# Nanobody substitutions against PTS sugar transporter subunit IIB

The target was PTS sugar transporter subunit IIB from the Terrabacteria group.

Target sequence: MPVKTIMLVCNAGMSTSMLVNKMNQVVEKENKEYTIFAVSSSRVQEEIASKNIDLILLGPQIRYMEDSIKSQVGDVPVHVIDMLDYGTMNAAHVLQTVEDYIMKDDTNE

Starting nanobody, numbered sequentially along the chain: DVQLVESGGGVVQPGGSLRLSCVASGYTFRYSNVGWYRQAPGKEREKVAHILFIGLTSYADSAKGRFTISRDESKNTVYLQMNSLRPEDTAAYYCRAFDLARDRVYWGQGTLVTVSS

Predicted starting complex, target first:
Amino acid sequence: MPVKTIMLVCNAGMSTSMLVNKMNQVVEKENKEYTIFAVSSSRVQEEIASKNIDLILLGPQIRYMEDSIKSQVGDVPVHVIDMLDYGTMNAAHVLQTVEDYIMKDDTNE
Amino acid sequence: DVQLVESGGGVVQPGGSLRLSCVASGYTFRYSNVGWYRQAPGKEREKVAHILFIGLTSYADSAKGRFTISRDESKNTVYLQMNSLRPEDTAAYYCRAFDLARDRVYWGQGTLVTVSS
Repeated sequence: MPVKTIMLVCNAGMSTSMLVNKMNQVVEKENKEYTIFAVSSSRVQEEIASKNIDLILLGPQIRYMEDSIKSQVGDVPVHVIDMLDYGTMNAAHVLQTVEDYIMKDDTNE
Repeated sequence: DVQLVESGGGVVQPGGSLRLSCVASGYTFRYSNVGWYRQAPGKEREKVAHILFIGLTSYADSAKGRFTISRDESKNTVYLQMNSLRPEDTAAYYCRAFDLARDRVYWGQGTLVTVSS
């Protein structure tokens, strides 16, 4: 399966870098096919124009920007990271919720 | 306006093949989980196959080994290749897309497949 690129958008800080590093550690440990990196909200349009982004994760501190980000990125899915997961650096649970989101509509309803 | 349009249905003999197409307009399948469903007369609609936007596929037991779902992003189209068709495959076939960006379901109007001698 091709590697899927996940862009985390948050307005800077060591917390964001730590979370991304922990998520990449989980990805490597579990042999998952993801590339994860972070940018500030001011760089979203530039990154979308230059990269093939499969999923955008918003940091909870910028949840108020969700509609603005969605309007900039067109059809790219946007998912807001749970505030508790972000605050406790629960990278494994963040990745689990990402995978549940990717598989949406795979359940009988 | 979003539209899903199925095509490729028809009448075939048992053992024959058909390829169904589902073309989207008004948006792109790139970030959609797409499935093929069918409904035979007097029966409930059932999922036959689906493809996740990340490329993973799955099939109903009745379709495994005979049907193949695939995607062509350049044509904004999802296909169902149906081989070794049987009379029990006779049904109206529907394309269903779940658009992850908008959290919305879209259905096509269906294409009829009839397998008879």

All structures and effects on binding were computed rather than measured.

## 1. Binder positions 29 and 100

The first mutant changed phenylalanine 29 to leucine and leucine 100 to phenylalanine. Phe29, in CDR1, had no stable contact, while Leu100, in CDR3, lay against target Pro77, Tyr101 and Ile102. Predicted affinity matched that of the reference, the best design to date and here the starting nanobody. Phe100 kept all three partners, suggesting room for a ring, but lost a backbone hydrogen bond to target Tyr101. Binder Tyr27 and Thr28 gained contact with target Asp75, while binder Leu56 left target Met1. Neither substitution was kept.

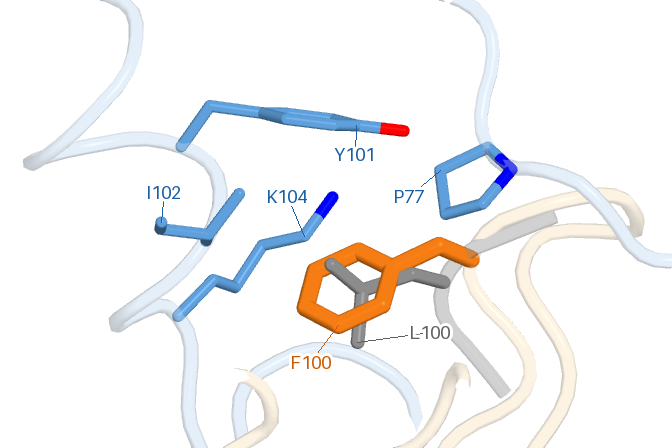
Leucine 100 to phenylalanine near target Pro77, Tyr101, Ile102 and Lys104, with the old side chain gray, the new one orange and target residues blue. Here and below, any dashes link polar atoms that lie close in one sampled model; the text goes by what most predictions agree on, which may be fewer bonds.

## 2. Binder positions 101 and 102

In CDR3, alanine 101 to leucine was paired with arginine 102 to glutamate. Ala101 had rested on target Asp75, and Arg102 had formed a salt bridge with it. Predicted binding fell sharply, and no reliable complex emerged. Charge repulsion from Glu102 or crowding by Leu101 could have been responsible.

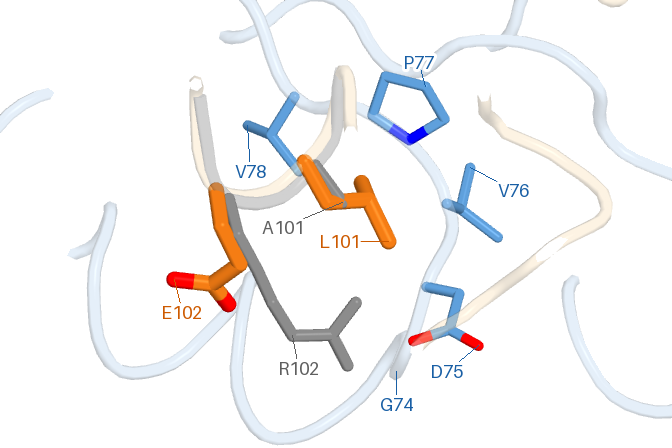
Alanine 101 to leucine and arginine 102 to glutamate, overlaid on the reference pose near target Asp75, Val76 and Pro77.

## 3. Binder positions 96 and 103

This mutant changed arginine 96 to proline and aspartate 103 to tyrosine, at CDR3 residues that formed salt bridges with target Asp105 and Lys104, respectively. It was predicted to bind far more loosely than the reference, with no dependable placement. Both complementary charges were gone, and proline may also have distorted the base of the loop.

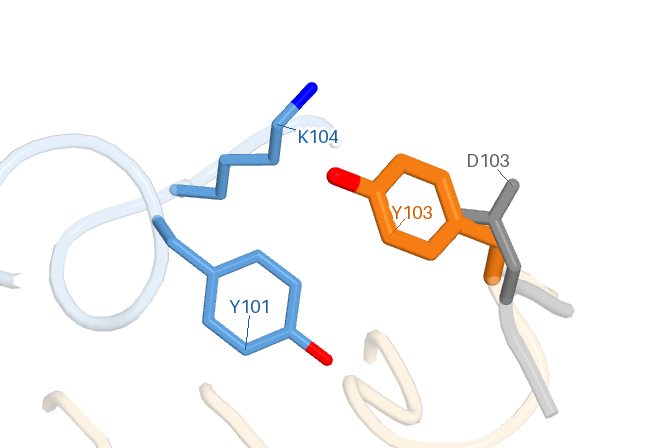
Aspartate 103 to tyrosine near target Tyr101 and Lys104.

## 4. Binder positions 31 and 103

Tyrosine 31 to histidine accompanied aspartate 103 to glutamate. Tyr31, in CDR1, covered target Asp54, Asp75, Val76 and Pro77 and hydrogen-bonded to the backbone of target Ile53; Asp103 paired with target Lys104. The pair weakened predicted affinity and left the binding mode uncertain. The smaller, more polar histidine may have covered the patch poorly, or the longer glutamate may have misplaced its charge.

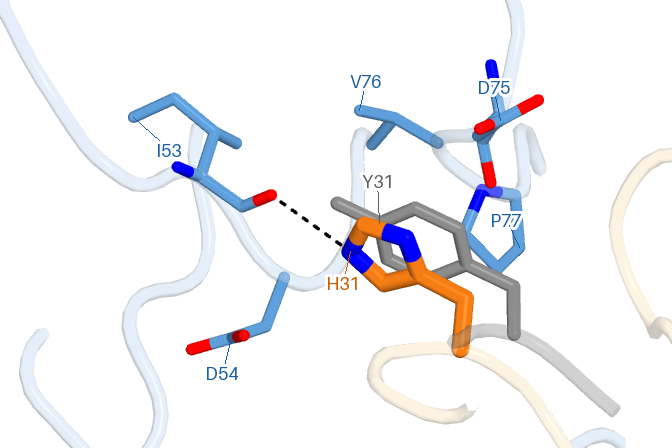
Tyrosine 31 to histidine near target Ile53, Asp54, Asp75, Val76 and Pro77.

## 5. Binder positions 56 and 96

Leucine 56 to serine altered a CDR2 contact with target Met1, and arginine 96 to leucine replaced the partner of target Asp105. With both substitutions, modelled binding went down. Ser56 only grazed the methionine, and Leu96 made no lasting contact. Losing the salt bridge was a plausible cause, although the two effects were not separated.

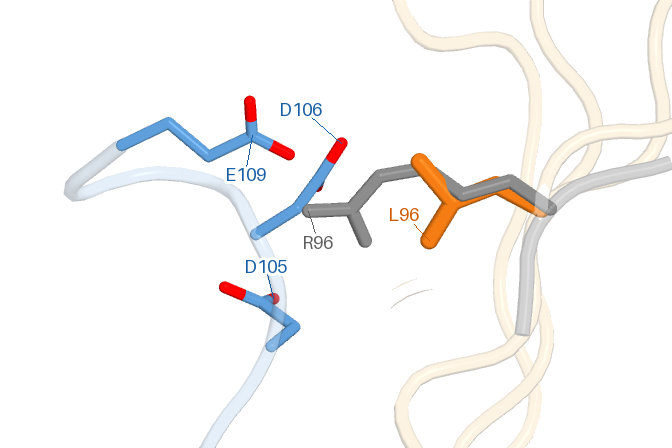
Arginine 96 to leucine near target Asp105, Asp106 and Glu109.

## 6. Binder positions 31 and 98

Tyrosine 31 to asparagine was combined with phenylalanine 98 to lysine. Tyr31 had covered the patch around target Pro77, and Phe98, in CDR3, had lain against target Lys104 and Asp105. The mutant was expected to bind much more loosely and could not be placed with confidence. Two broad aromatic surfaces had given way to polar groups, and either loss may have mattered.

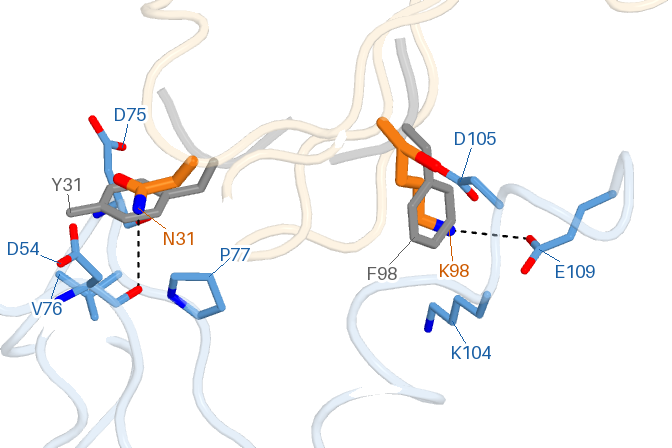
Tyrosine 31 to asparagine and phenylalanine 98 to lysine near target Asp54, Asp75, Pro77, Lys104 and Asp105.

## 7. Binder position 31

Tyrosine 31 to phenylalanine removed only the hydroxyl from the residue that hydrogen-bonded to target Ile53. Predicted affinity was essentially unchanged, and the reference stood. Phe31 still covered target Asp54, Asp75, Val76 and Pro77, while binder Arg30 took up a hydrogen bond to the Ile53 backbone. The hydroxyl therefore appeared dispensable.

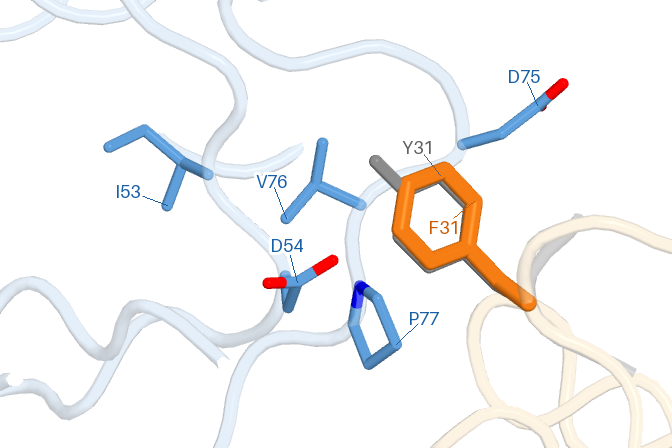
Tyrosine 31 to phenylalanine near target Ile53, Asp54, Asp75, Val76 and Pro77.

## 8. Binder positions 56 and 100

Leucine 56 to phenylalanine and leucine 100 to tyrosine enlarged the residues touching target Met1 and the target Pro77, Tyr101 and Ile102 cluster, respectively. Computed binding declined, and no reliable pose was found. Because phenylalanine had been tolerated at position 100, the added hydroxyl may have suited this largely nonpolar cluster poorly. Bulk at position 56 was another possibility.

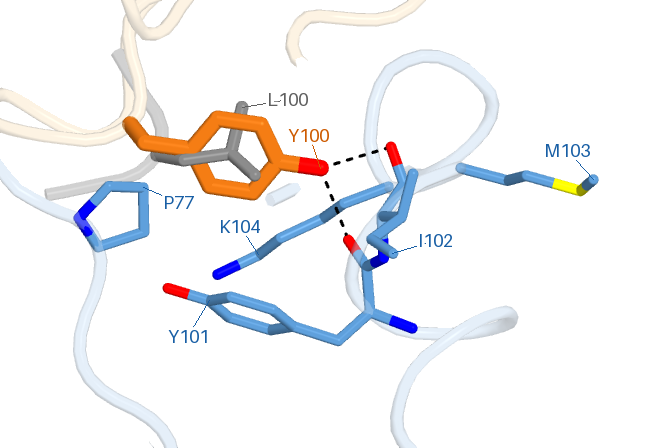
Leucine 100 to tyrosine near target Pro77, Tyr101, Ile102, Met103 and Lys104.

## 9. Binder positions 29 and 98

Phenylalanine 29 to leucine, at a site without stable contact, was paired with phenylalanine 98 to lysine, beside target Lys104 and Asp105. This mutant was predicted to bind more loosely than the reference. Leu29 stayed off the target, while Lys98 brought a positive charge close to target Lys104, making repulsion a likely contributor. Binder Leu100 also lost its packing on target Tyr101, although binder Thr28 and Ile54 gained contacts.

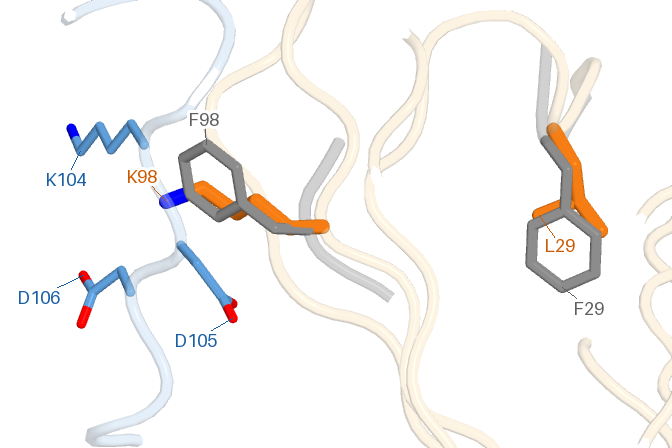
Phenylalanine 98 to lysine and phenylalanine 29 to leucine, shown with target Lys104, Asp105 and Asp106.

## 10. Binder position 31

Isoleucine was tested next: tyrosine 31 to isoleucine replaced the ring lying across target Asp54, Asp75, Val76 and Pro77. The substitution greatly weakened predicted affinity, and no credible complex formed. Since phenylalanine had sufficed, the site seemed to need a broad, flat ring, which a branched hydrophobic side chain could not imitate.

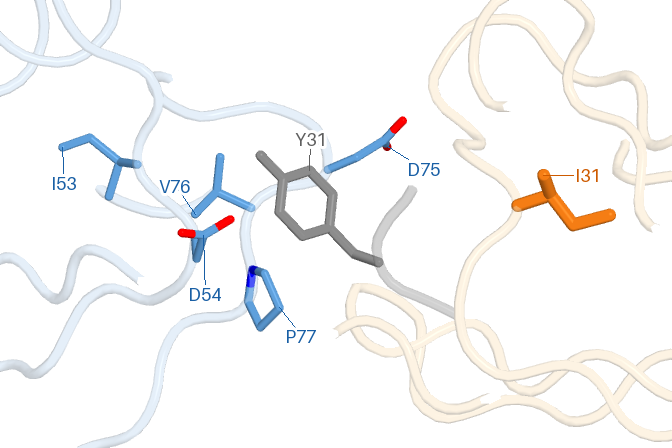
Tyrosine 31 to isoleucine, overlaid on the reference pose near target Ile53, Asp54, Asp75, Val76 and Pro77.

## 11. Binder position 96

Arginine 96 to asparagine replaced the salt-bridge partner of target Asp105. Modelled binding went down, with Asn96 merely brushing target Asp106. Together with the proline and leucine mutants, this suggested that the acidic target tail favored a long, positively charged side chain.

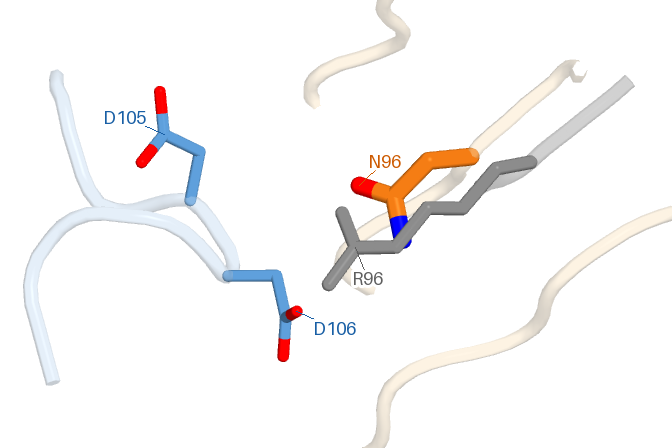
Arginine 96 to asparagine near target Asp105 and Asp106.

## 12. Binder positions 31 and 53

Tyrosine 31 to phenylalanine, at the patch around target Pro77, was combined with phenylalanine 53 to tyrosine, at a CDR2 contact with target Ile102. The mutant was predicted to bind more tightly and became the reference. Phe31 kept its packing but lacked the hydrogen bond to target Ile53. Tyr53 remained against target Ile102 and added a hydrogen bond to the backbone of target Asp54. As Phe31 alone had been neutral, the new hydroxyl probably supplied the gain, perhaps helped by the pairing.

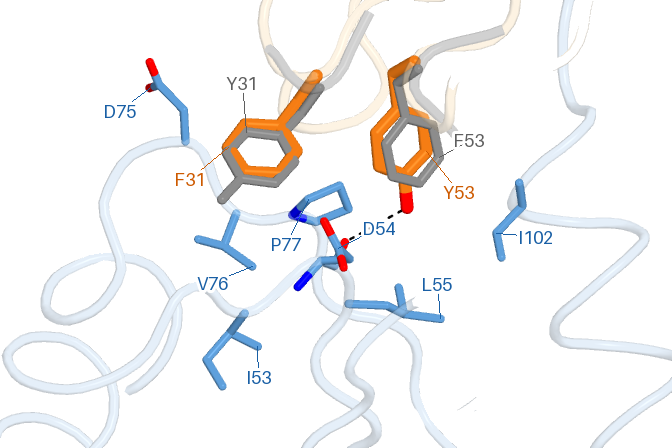
Tyrosine 31 to phenylalanine and phenylalanine 53 to tyrosine near target Ile53, Asp54, Pro77 and Ile102.

## 13. Binder positions 58 and 98

Serine 58 to threonine altered a CDR2 residue with no persistent contact, and phenylalanine 98 to methionine replaced the ring on target Lys104 and Asp105. In the prediction, the pair probably weakened affinity. Thr58 stayed clear of the target, and Met98 retained only the lysine contact. The flexible chain may have covered the tail less consistently than the ring.

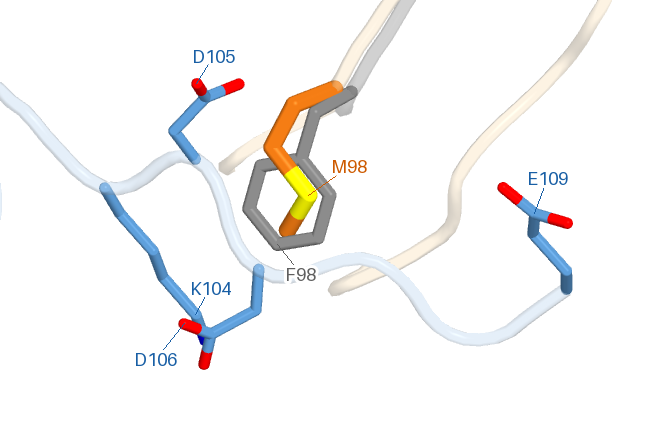
Phenylalanine 98 to methionine near target Lys104, Asp105, Asp106 and Glu109.

## 14. Binder positions 56 and 98

Leucine 56 to proline, at the contact with target Met1, accompanied phenylalanine 98 to methionine, beside target Lys104 and Asp105. Predicted binding stayed about level, and neither substitution was adopted. Pro56 lost the target methionine, suggesting that this contact mattered little. Met98 reached both of the ring's partners this time, so it appeared an adequate substitute in some contexts.

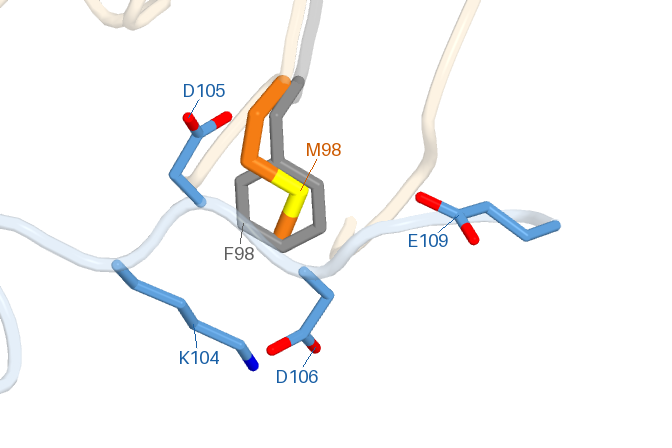
Phenylalanine 98 to methionine, shown with target Lys104, Asp105, Asp106 and Glu109.

## 15. Binder position 52

Leucine 52 to methionine changed the CDR2 residue resting on target Met103. The mutant was expected to bind more loosely than the reference. Met52 kept that contact, so the local packing did not explain the result. Binder Asp103 now lay near target Asp106, however, and these like charges may have contributed.

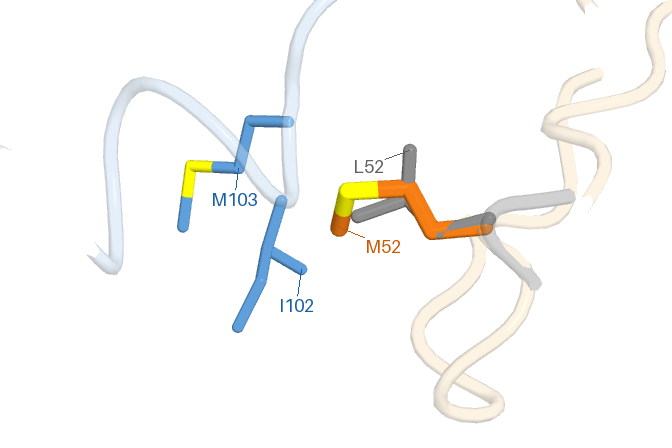
Leucine 52 to methionine near target Ile102 and Met103.

## 16. Binder positions 30 and 53

Arginine 30 to isoleucine was paired with tyrosine 53 to phenylalanine. In the reference, Arg30 in CDR1 hydrogen-bonded to target Asn52, while Tyr53 bonded to the target Asp54 backbone and touched target Ile102. The substitutions severely weakened predicted affinity, leaving no trustworthy pose. Both hydrogen-bonding groups facing this target loop had been removed, which may have destabilized that side of the interface.

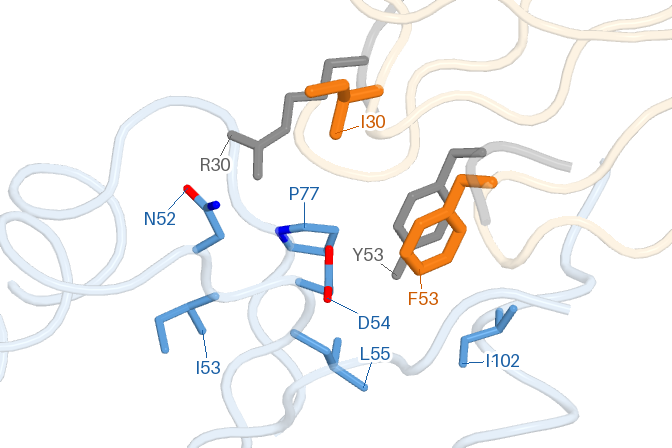
Tyrosine 53 to phenylalanine and arginine 30 to isoleucine near target Asn52, Ile53, Asp54 and Ile102.

## 17. Binder position 28

Threonine 28 to aspartate changed a CDR1 residue that only skimmed target Asp75. Computed binding dropped steeply, and the binder could not be placed reliably. The new carboxylate would have faced that of target Asp75, so repulsion was the likely reason, despite the marginal original contact.

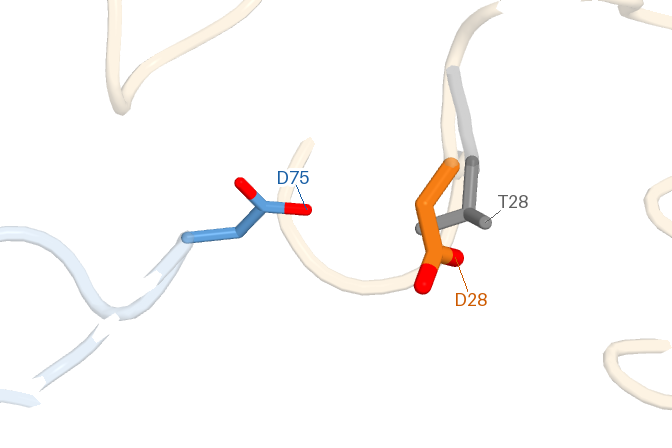
Threonine 28 to aspartate, overlaid on the reference pose near target Asp75.

## 18. Binder position 58

Serine 58 to threonine was tested alone, at a site with no stable target contact. The mutant was predicted to bind more tightly and became the reference. Thr58 also stayed off the target, so contacts did not explain the gain; the branched side chain may have steadied the strand adjoining the CDR2 loop. The probable loss in mutant 13 thus seemed to reflect Met98 in that combination.

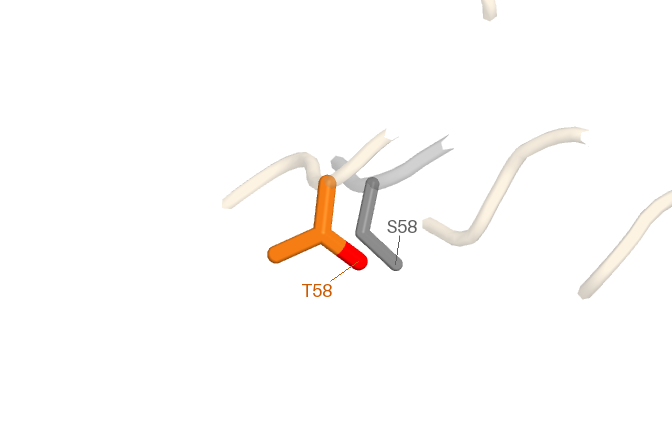
Serine 58 to threonine, with no target residue close enough to be drawn.

## 19. Binder position 30

Arginine 30 to isoleucine replaced a residue that, in the current reference, only brushed target Asn52, Ile53 and Asp54. The substitution greatly weakened predicted affinity. Ile30 made no lasting contact, and binder Arg96 shifted its backbone hydrogen bond from target Asp105 to Asp106. Arg30, which had formed a salt bridge with target Asp54 in the starting design, probably offered electrostatic attraction even without a fixed partner. Its loss may also have accounted for much of the decline in mutant 16.

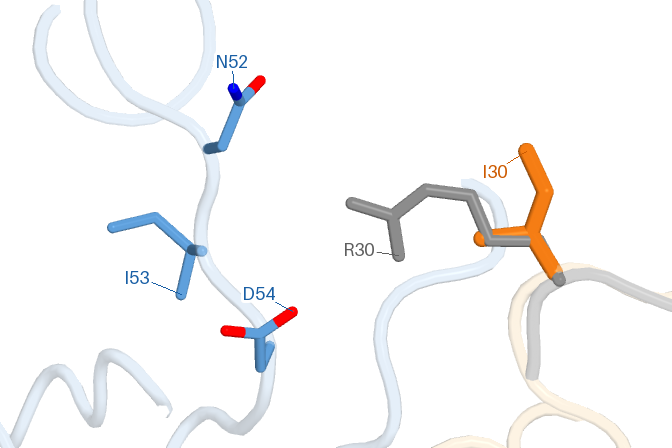
Arginine 30 to isoleucine near target Asn52, Ile53 and Asp54.

## Final design and target preferences

The best design was mutant 18, carrying tyrosine 31 to phenylalanine, phenylalanine 53 to tyrosine and serine 58 to threonine. It was predicted to bind far better than the starting nanobody, with a confidently modelled interface.

Final sequence: DVQLVESGGGVVQPGGSLRLSCVASGYTFRFSNVGWYRQAPGKEREKVAHILYIGLTTYADSAKGRFTISRDESKNTVYLQMNSLRPEDTAAYYCRAFDLARDRVYWGQGTLVTVSS

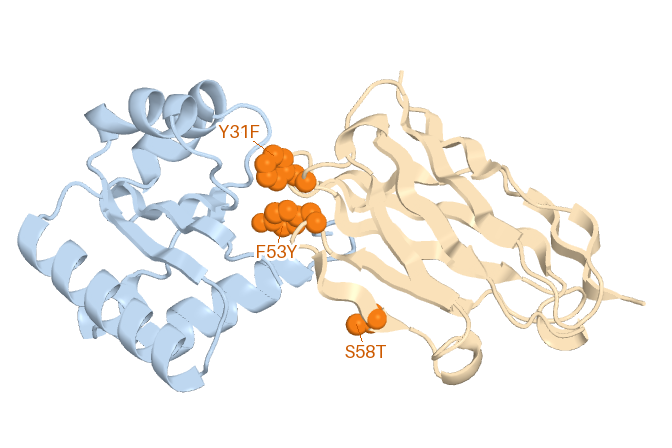
The final complex, with the target pale blue, the binder pale orange and side chains differing from the start as orange spheres.

The predictions favored a nonpolar center bordered by complementary charges. Binder position 31 needed a phenylalanine or tyrosine ring over target Val76 and Pro77. Tyrosine was preferred at binder position 53, where it joined packing on target Ile102 with a hydrogen bond to the target Asp54 backbone. Leucine suited binder position 52, leucine or phenylalanine position 100, and phenylalanine was the most dependable choice at 98. Threonine was favored at 58 without touching the target.

Around this center, the predictions favored binder Arg30 near target Asp54 and binder Arg96 against target Asp105 and Asp106. Binder Arg102 and Asp103 paired with target Asp75 and Lys104, respectively, although neither was varied alone. Binder Asn33, Lys47, His50 and Ile54 also made contacts but went untested. The changes to avoid, by these predictions, were acidic residues facing target Asp75, lysine beside target Lys104, loss of the ring at binder position 31, and removal of the arginines at 30 and 96.